Designing a minibinder against a Macrococcus YokE-like PH domain

An arginine stands out among the methionines, aromatic rings and isoleucines of this binding site, offering a charged tip for hydrogen bonds and a long stem to lean on. It belongs to the target, a YokE-like PH domain-containing protein from Macrococcus.

Target sequence, possibly one domain of the protein: MSELFNENELSPSEKRGPGVVGTIEFQMGDQTEFTGEYMPTNKRFFMIVDMNGQPYQRVMSYDEIKGVEVEDDAVIVEFSIGKIKMRDIGNGTAQVFADFVNEHIK

Starting binder, a helical miniprotein of 64 residues: PSPREVKEVKRRIAIAIFKAFLPSKPKFDAMIDRLLELHRRLEERPTQADYDEAIRIIDDFEAQ

The predicted pose of the binder on its target:
């Protein structure tokens, strides 16, 4: 599965970590699904979402992430707006991603 | 509102929240908070007043 993350977004001393690409579900209801990527780095967390062919990106500090849970082969990331599930992960490993992010959050 | 209308407005709320969240602009924080609350209220017990408010907020956001 092709990545959405652009390596040019990294600062010179920044190293990418174990990202995941999959189908993002906003846990407020059904039928709100988008292709997305979570790319955690040694410094920041990138969320990239393809919304009907239009790319959107949010760059966050780890302080903005409340936690990551793994459910089967899906991840559930809690942001300020709520829990967002990514299922059908076609690039990356849910547990590796979750462990990395959870070690970087407070 | 009808069950179909409630389902559709909840879908529109979720999309609007997501679109407003991604650019990280403080001017959307109040709108996001209100839409989160309206979604919760419409999920628990739909009212026409909450439905109408949600539509107004979303329409205003989409008109930008």
């Amino acid at each position: 599965m092709s990545e959405l993350f652009n390596e040019n977004e990294l600062s010179p001393s920044e190293k990418r970590g174990p990202g995941v690409v999959g189908t993002i579900e906003f846990q407020m209801g059904d039928q709100t699904e988008f292709t997305g990527e979570y790319m955690p780095t040694n410094k920041r967390f990138f969320m990239i979402v393809d919304m009907n062919g239009q790319p959107y990106q949010r760059v966050m500090s780890y302080d903005e992430i409340k936690g990551v849970e793994v459910e089967d082969d899906a991840v559930i990331v809690e942001f300020s707006i709520g829990k967002i599930k990514m299922r059908d992960i076609g690039n990356g490993t849910a547990q590796v991603f979750a462990d990395f992010v959870n070690e970087h959050i407070k | 509102p009808s069950p179909r209308e409630v389902k559709e407005v909840k879908r529109r709320i979720a999309i609007a929240i997501f679109k407003a969240f991604l650019p990280s602009k403080p001017k959307f924080d109040a709108m996001i908070d209100r839409l989160l609350e309206l979604h919760r209220r419409l999920e628990e017990r739909p009212t026409q007043a909450d439905y109408d408010e949600a539509i107004r907020i979303i329409d205003d956001f989409e008109a930008q």

All structures and changes in binding described here come from computation, not experiment. Each design adds a mutation to the best binder so far, called the incumbent, and is compared with it. A mutation is carried forward only if predicted binding improves.

1. Q: Binder F21, in helix 1, lies against target R58, F79 and I81 and makes a backbone hydrogen bond to R58. What does F21W do? A: Predicted binding is essentially unchanged. Tryptophan keeps those contacts, reaches target M47 and M60, and hydrogen bonds to S80. The cost of fitting a larger ring may offset these additions.

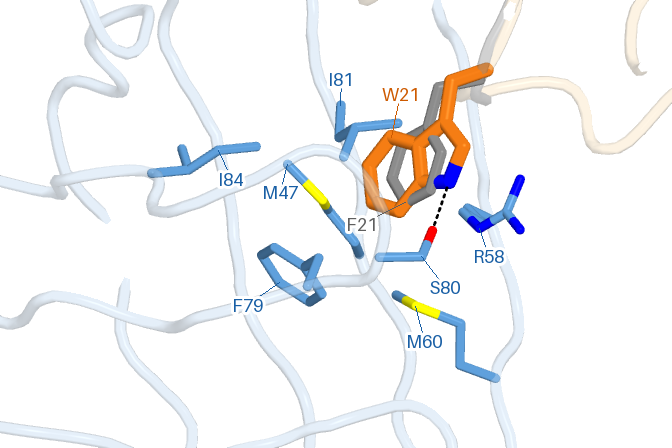
F21W with target M47, R58, M60, F79, S80 and I81, showing the old side chain in gray, the new one in orange and target residues in blue. Each close-up shows one of several predicted models, with close polar atoms joined by dashes; the text follows the consensus of the predictions, so the two can differ.

2. Q: F21M puts a flexible chain in place of the ring that meets target R58, F79 and I81. How does it fare? A: Predicted binding is reduced. Methionine only grazes target F26 and I81, and binder I17 loses both of those partners, although contacts appear earlier in the helix. Hydrophobic character alone seems a poor substitute for the ring's shape.

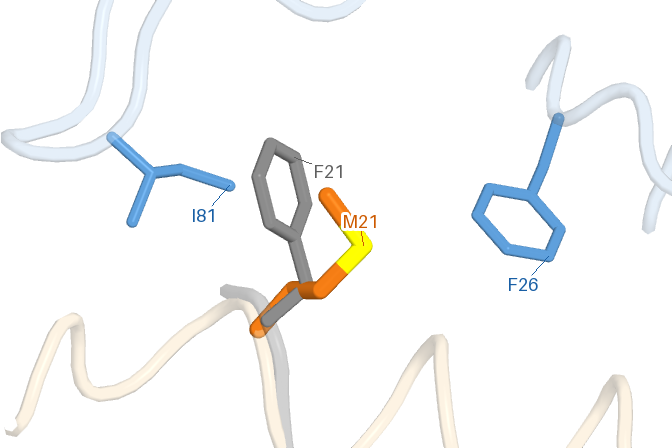
F21M near target F26 and I81, with the old binder laid onto the new pose.

3. Q: What if the same ring gives way to a polar amide, in F21Q? A: Predicted binding is greatly reduced. The binder can no longer be placed reliably on the target, probably because glutamine is a poor partner for the nonpolar surface of target F79 and I81.

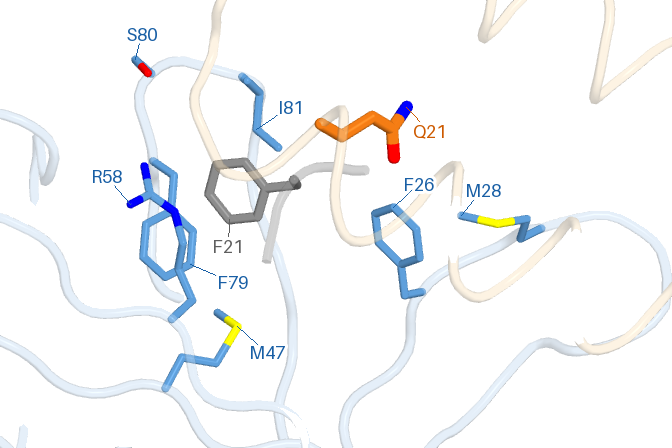
F21Q with target residues including R58, F79 and I81.

4. Q: Binder P23, at the end of helix 1, has no consistent contact with the target. What comes of P23M? A: Predicted binding is greatly improved, and this design becomes the incumbent. Methionine rests on target Y56, while binder I15, K19 and L22 gain contacts with target T32, Y56 and M51, respectively. Covering the tyrosine ring likely helps, and removing proline may also let the helix end settle.

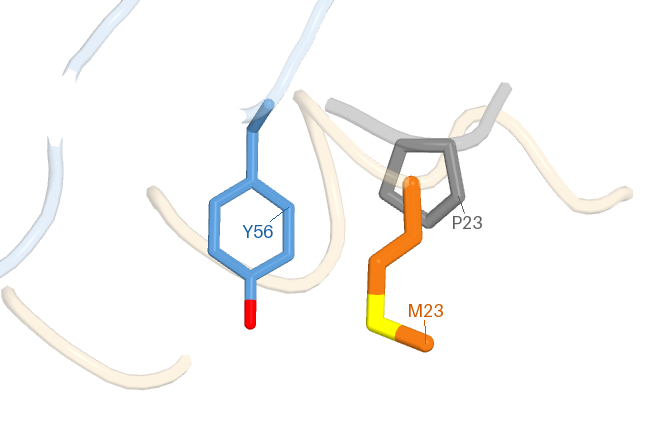
P23M beside target Y56.

5. Q: With M23 in place, binder F21 still meets target R58, F79 and I81. What does F21W do now? A: It reduces predicted binding. Tryptophan makes the same contacts as in design 1, but binder L22 loses target M51, a contact that arrived with P23M. The larger ring may disturb the new seating of the helix.

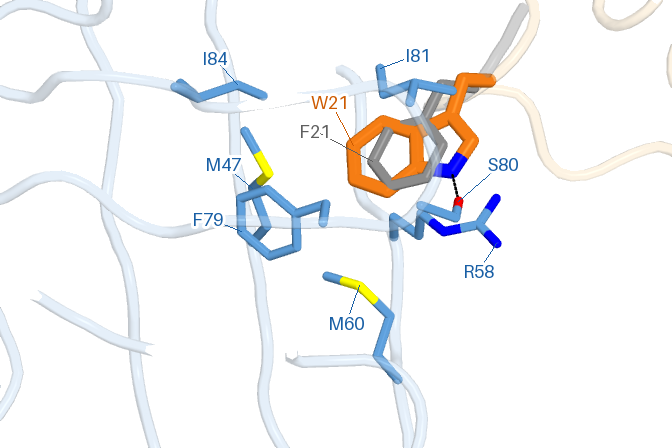
F21W in the M23 binder, with target M47, R58, M60, F79, S80 and I81.

6. Q: Binder H39, in helix 2, touches target M28 and hydrogen bonds to its backbone. What is the effect of H39F? A: Predicted binding stays about level, so H39 remains. Phenylalanine still touches M28 but cannot make the hydrogen bond. A more hydrophobic contact perhaps makes up for that loss.

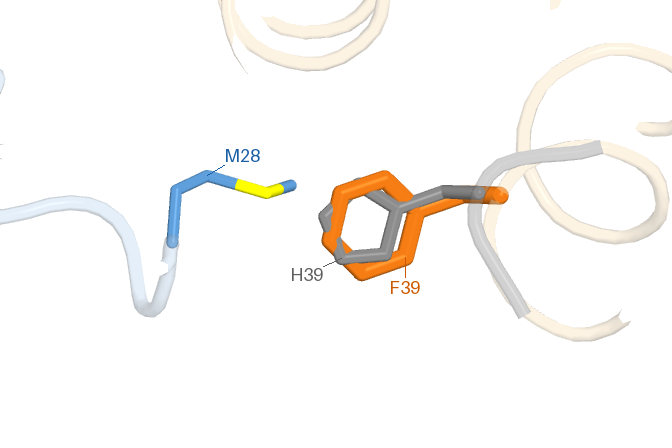
H39F beside target M28.

7. Q: Binder M23 rests on target Y56. How does an aromatic ring compare, in M23Y? A: Predicted binding is reduced. The new tyrosine also meets Y56, but binder K19 loses that residue and binder F18 loses target M51. A rigid ring probably accommodates its neighbours less well than pliable methionine does.

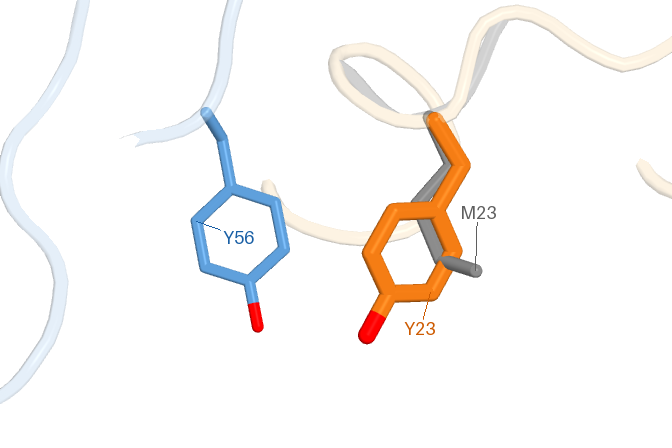
M23Y beside target Y56.

8. Q: In the incumbent, S24 sits in the loop after helix 1 and only brushes target R58. What follows from S24N? A: There is no clear change in predicted binding. Asparagine lies against R58 and hydrogen bonds to it, but such a bond may do little more than replace one with water.

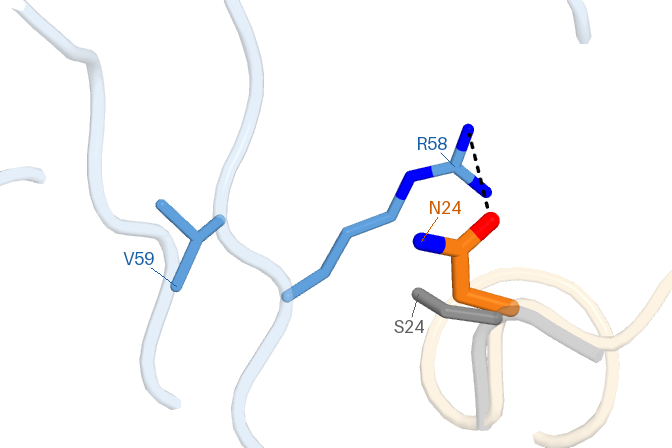
S24N with target R58 and V59.

9. Q: Binder I17, in helix 1, contacts target F26, M28 and I81. What happens when I17L moves the branch point of its side chain? A: Predicted binding is sharply reduced. Leucine retains only I81, and binder I15 and K19 lose target T32 and Y56, respectively. Since the two isomers are similarly hydrophobic, the likely issue is shape, with isoleucine fitting better between these target loops.

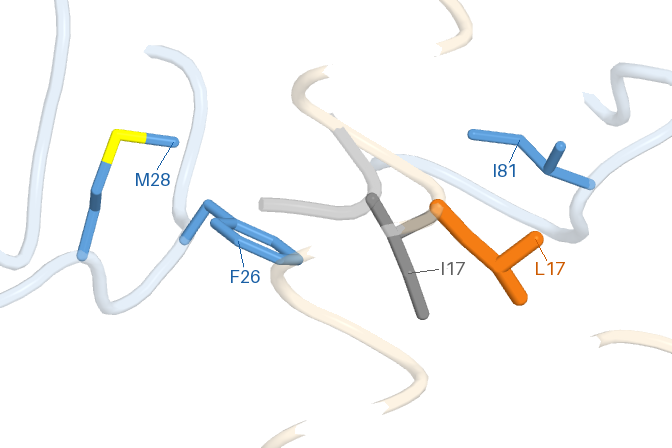
I17L with target F26, M28 and I81.

10. Q: Binder F18, in helix 1, reaches target I24, F26, F34, M47, V49, M51 and I84. What does F18L do? A: Predicted binding improves, and the incumbent now carries L18 and M23. Leucine touches only target F34 and M51, and binder L22 loses M51, so the contacts do not explain the gain. One possibility is that phenylalanine crowds this patch.

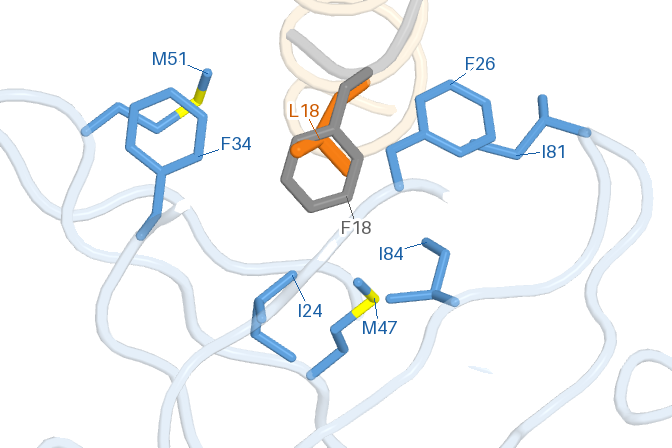
F18L with target residues including I24, F26, F34, M47 and M51.

11. Q: In this incumbent, H39 still touches target M28 and bonds to its backbone. How does H39F fare here? A: Predicted binding is improved, and F39 joins the incumbent. The ring lies against target Q27 and M28. Binder K10 gains contact with M28, while binder A14, I17 and L36 lose it. Only F18L separates this design from design 6, which suggests that it alters how the binder meets this target loop.

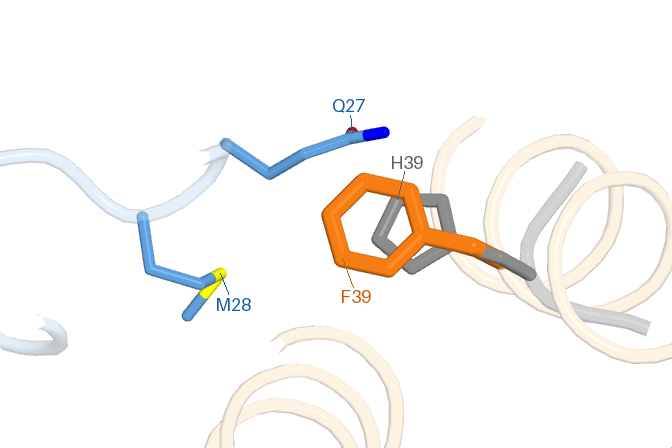
H39F in the L18 binder, with target Q27 and M28.

12. Q: Binder L18 sits against target F34 and M51. What is the result of L18Q, which is similar in size but polar? A: A large reduction in predicted binding follows, and no dependable bound arrangement emerges. The amide would presumably have to shed water without finding hydrogen-bond partners on this oily patch.

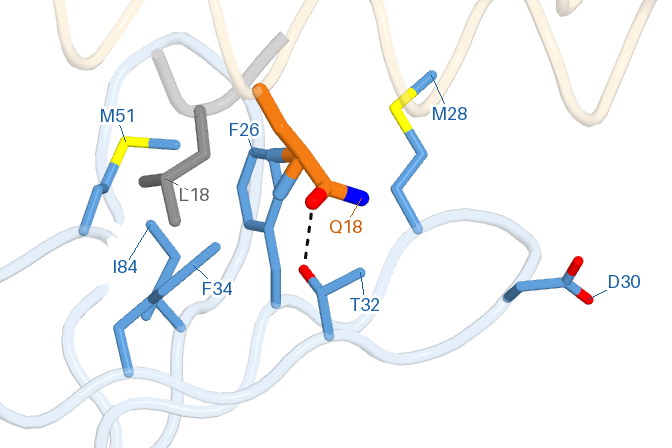
L18Q with target residues including F26, F34 and M51.

13. Q: Binder A14, in helix 1, touches target F26 with its small side chain. What does A14L bring? A: Predicted binding is reduced. Leucine reaches both F26 and M28, but binder K10, R11 and I17 lose target M28, Q31 and F26, respectively. The added bulk appears to displace its neighbours from the target loop.

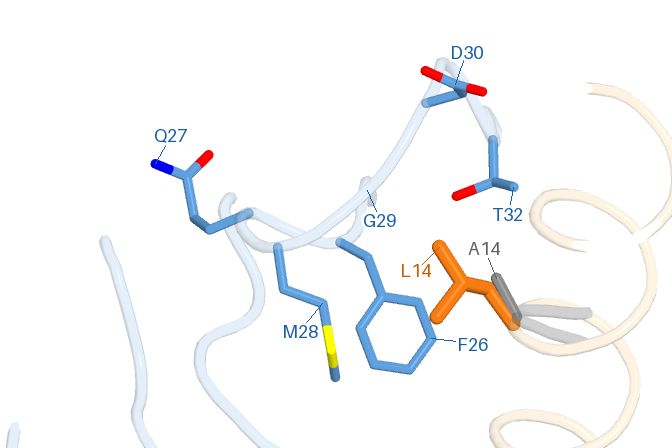
A14L with target loop residues including F26 and M28.

14. Q: Binder K19, in helix 1, lies along target M51 and Y56. What happens when K19E reverses its charge? A: The mutation reduces predicted binding. Glutamate keeps both partners and adds a hydrogen bond to Y56. Other contacts shift, with binder A14 trading target F26 for M28 and binder I15 losing target F34. That rearrangement, or the charge itself, may outweigh the new bond.

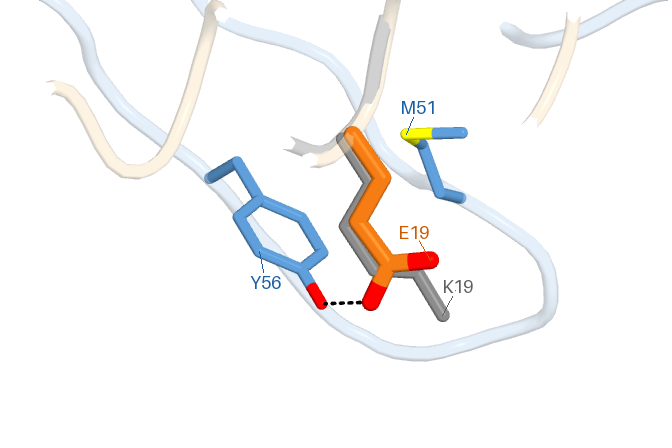
K19E with target M51 and Y56.

15. Q: Binder S24 now hydrogen bonds to target R58. What does a negative charge do here, in S24D? A: Predicted binding is much the same. Aspartate leans on R58 and forms a salt bridge, but the cost of drawing charged groups away from water may cancel the attraction.

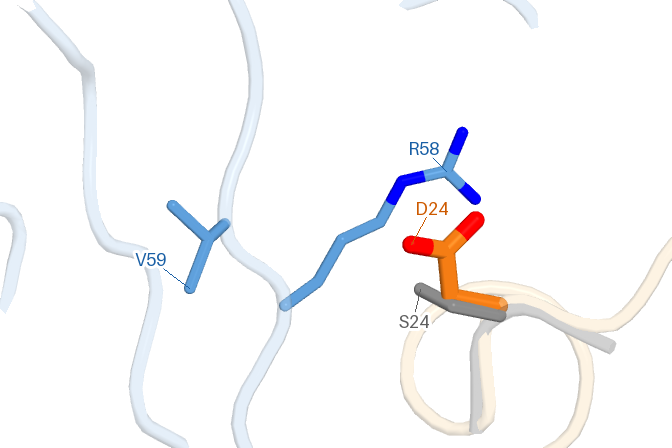
S24D with target R58 and V59.

16. Q: F21R puts a long, positive side chain where the binder's ring meets target R58, F79 and I81. What results? A: Predicted binding is severely reduced, and the binder's position on the target becomes uncertain. A charge likely suits neither the hydrophobic surface nor the like-charged R58.

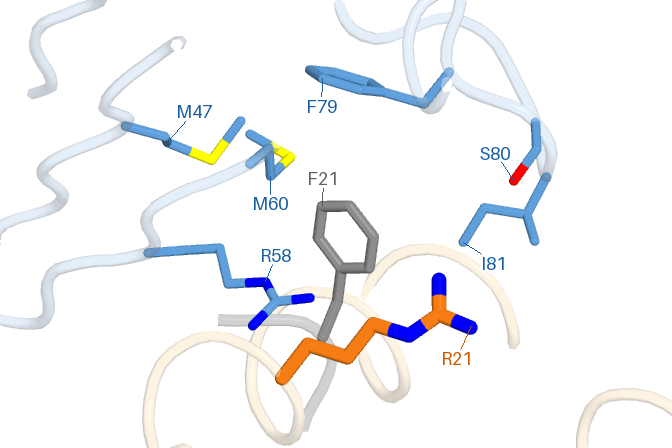
F21R with target residues including R58, F79 and I81.

17. Q: Binder K7, early in helix 1, contacts target Q31. How does the shorter side chain of K7T compare? A: Predicted binding holds roughly steady. Threonine makes only glancing contact with target M28 and Q31, suggesting that this edge of the interface contributes little.

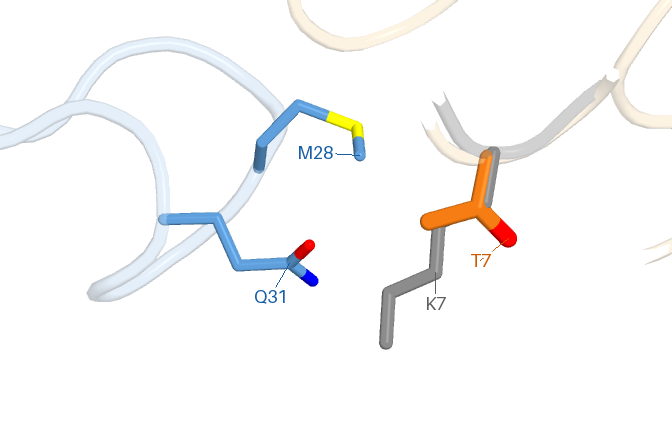
K7T with target M28 and Q31.

18. Q: F21D swaps the binder's ring beside target R58, F79 and I81 for a short, negative side chain. What is the effect? A: Predicted binding is greatly reduced, with no trustworthy model of the complex. Any attraction to R58 seems too little to repay the loss of the ring.

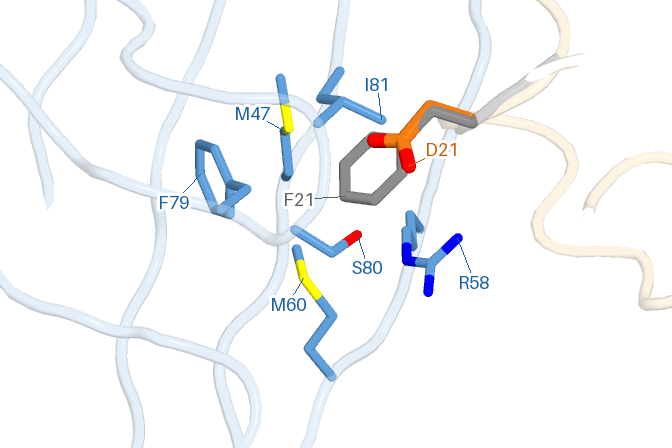
F21D laid onto the earlier design's pose, with target residues including R58, F79 and I81.

19. Q: Binder R11, in helix 1, touches target Q31. What does R11P do? A: It leaves predicted binding about unchanged, and R11 stays. Proline contacts target M28 and Q31. It usually strains a helix, and the contacts do not make clear why no penalty appears here.

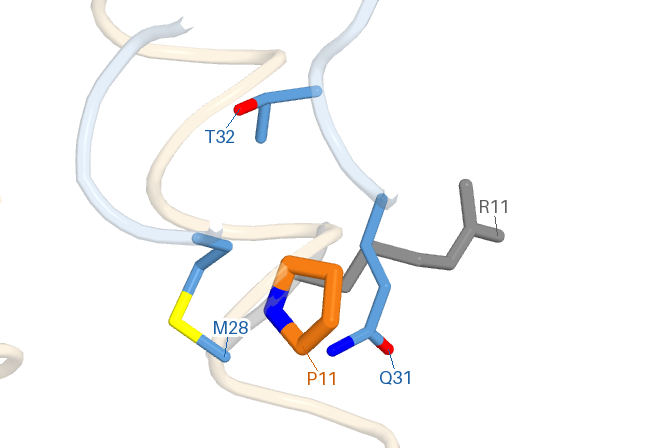
R11P with target M28, Q31 and T32.

The best binder overall is design 11, which combines P23M, F18L and H39F. Its predicted binding is greatly improved over the start, and its interface is modelled with confidence.

Final sequence: PSPREVKEVKRRIAIAILKAFLMSKPKFDAMIDRLLELFRRLEERPTQADYDEAIRIIDDFEAQ

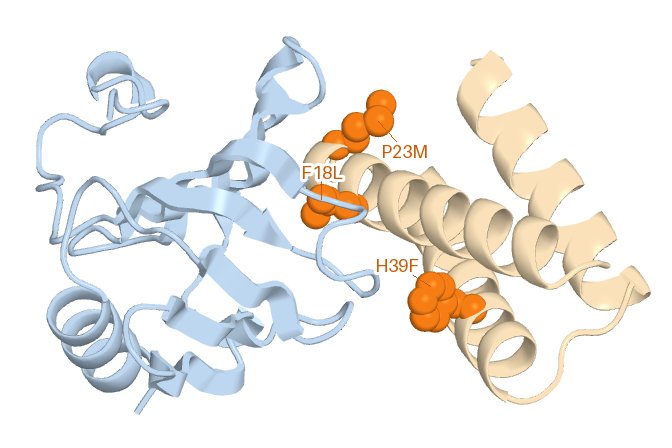
The whole final complex, with the target in pale blue, the binder in pale orange and side chains that differ from the start as orange spheres.

The predictions favor a helix that presents closely fitting hydrophobic side chains to the target's strands and neighbouring loops. Binder position 21 calls for an aromatic ring against target R58, F79 and I81, with phenylalanine preferred and tryptophan at best equal. Position 17 favors isoleucine against target F26 and I81, position 18 leucine against F34 and M51, and position 23 methionine against Y56.

Around this core, they favor a small alanine at binder position 14, lysine over glutamate at 19, and phenylalanine at 39 once L18 is present. Binder L22 covers target M47, V49 and Y56, though no alternative is tested. Positions 7, 11 and 24 tolerate the mutations tried without gaining from them.

The predictions argue against polar or charged side chains at binder position 21, glutamine at 18, leucine at 17, and extra bulk at 14 or 23. No added hydrogen bond or salt bridge improves predicted binding, so on this target they favor refining hydrophobic shape over simply adding contacts.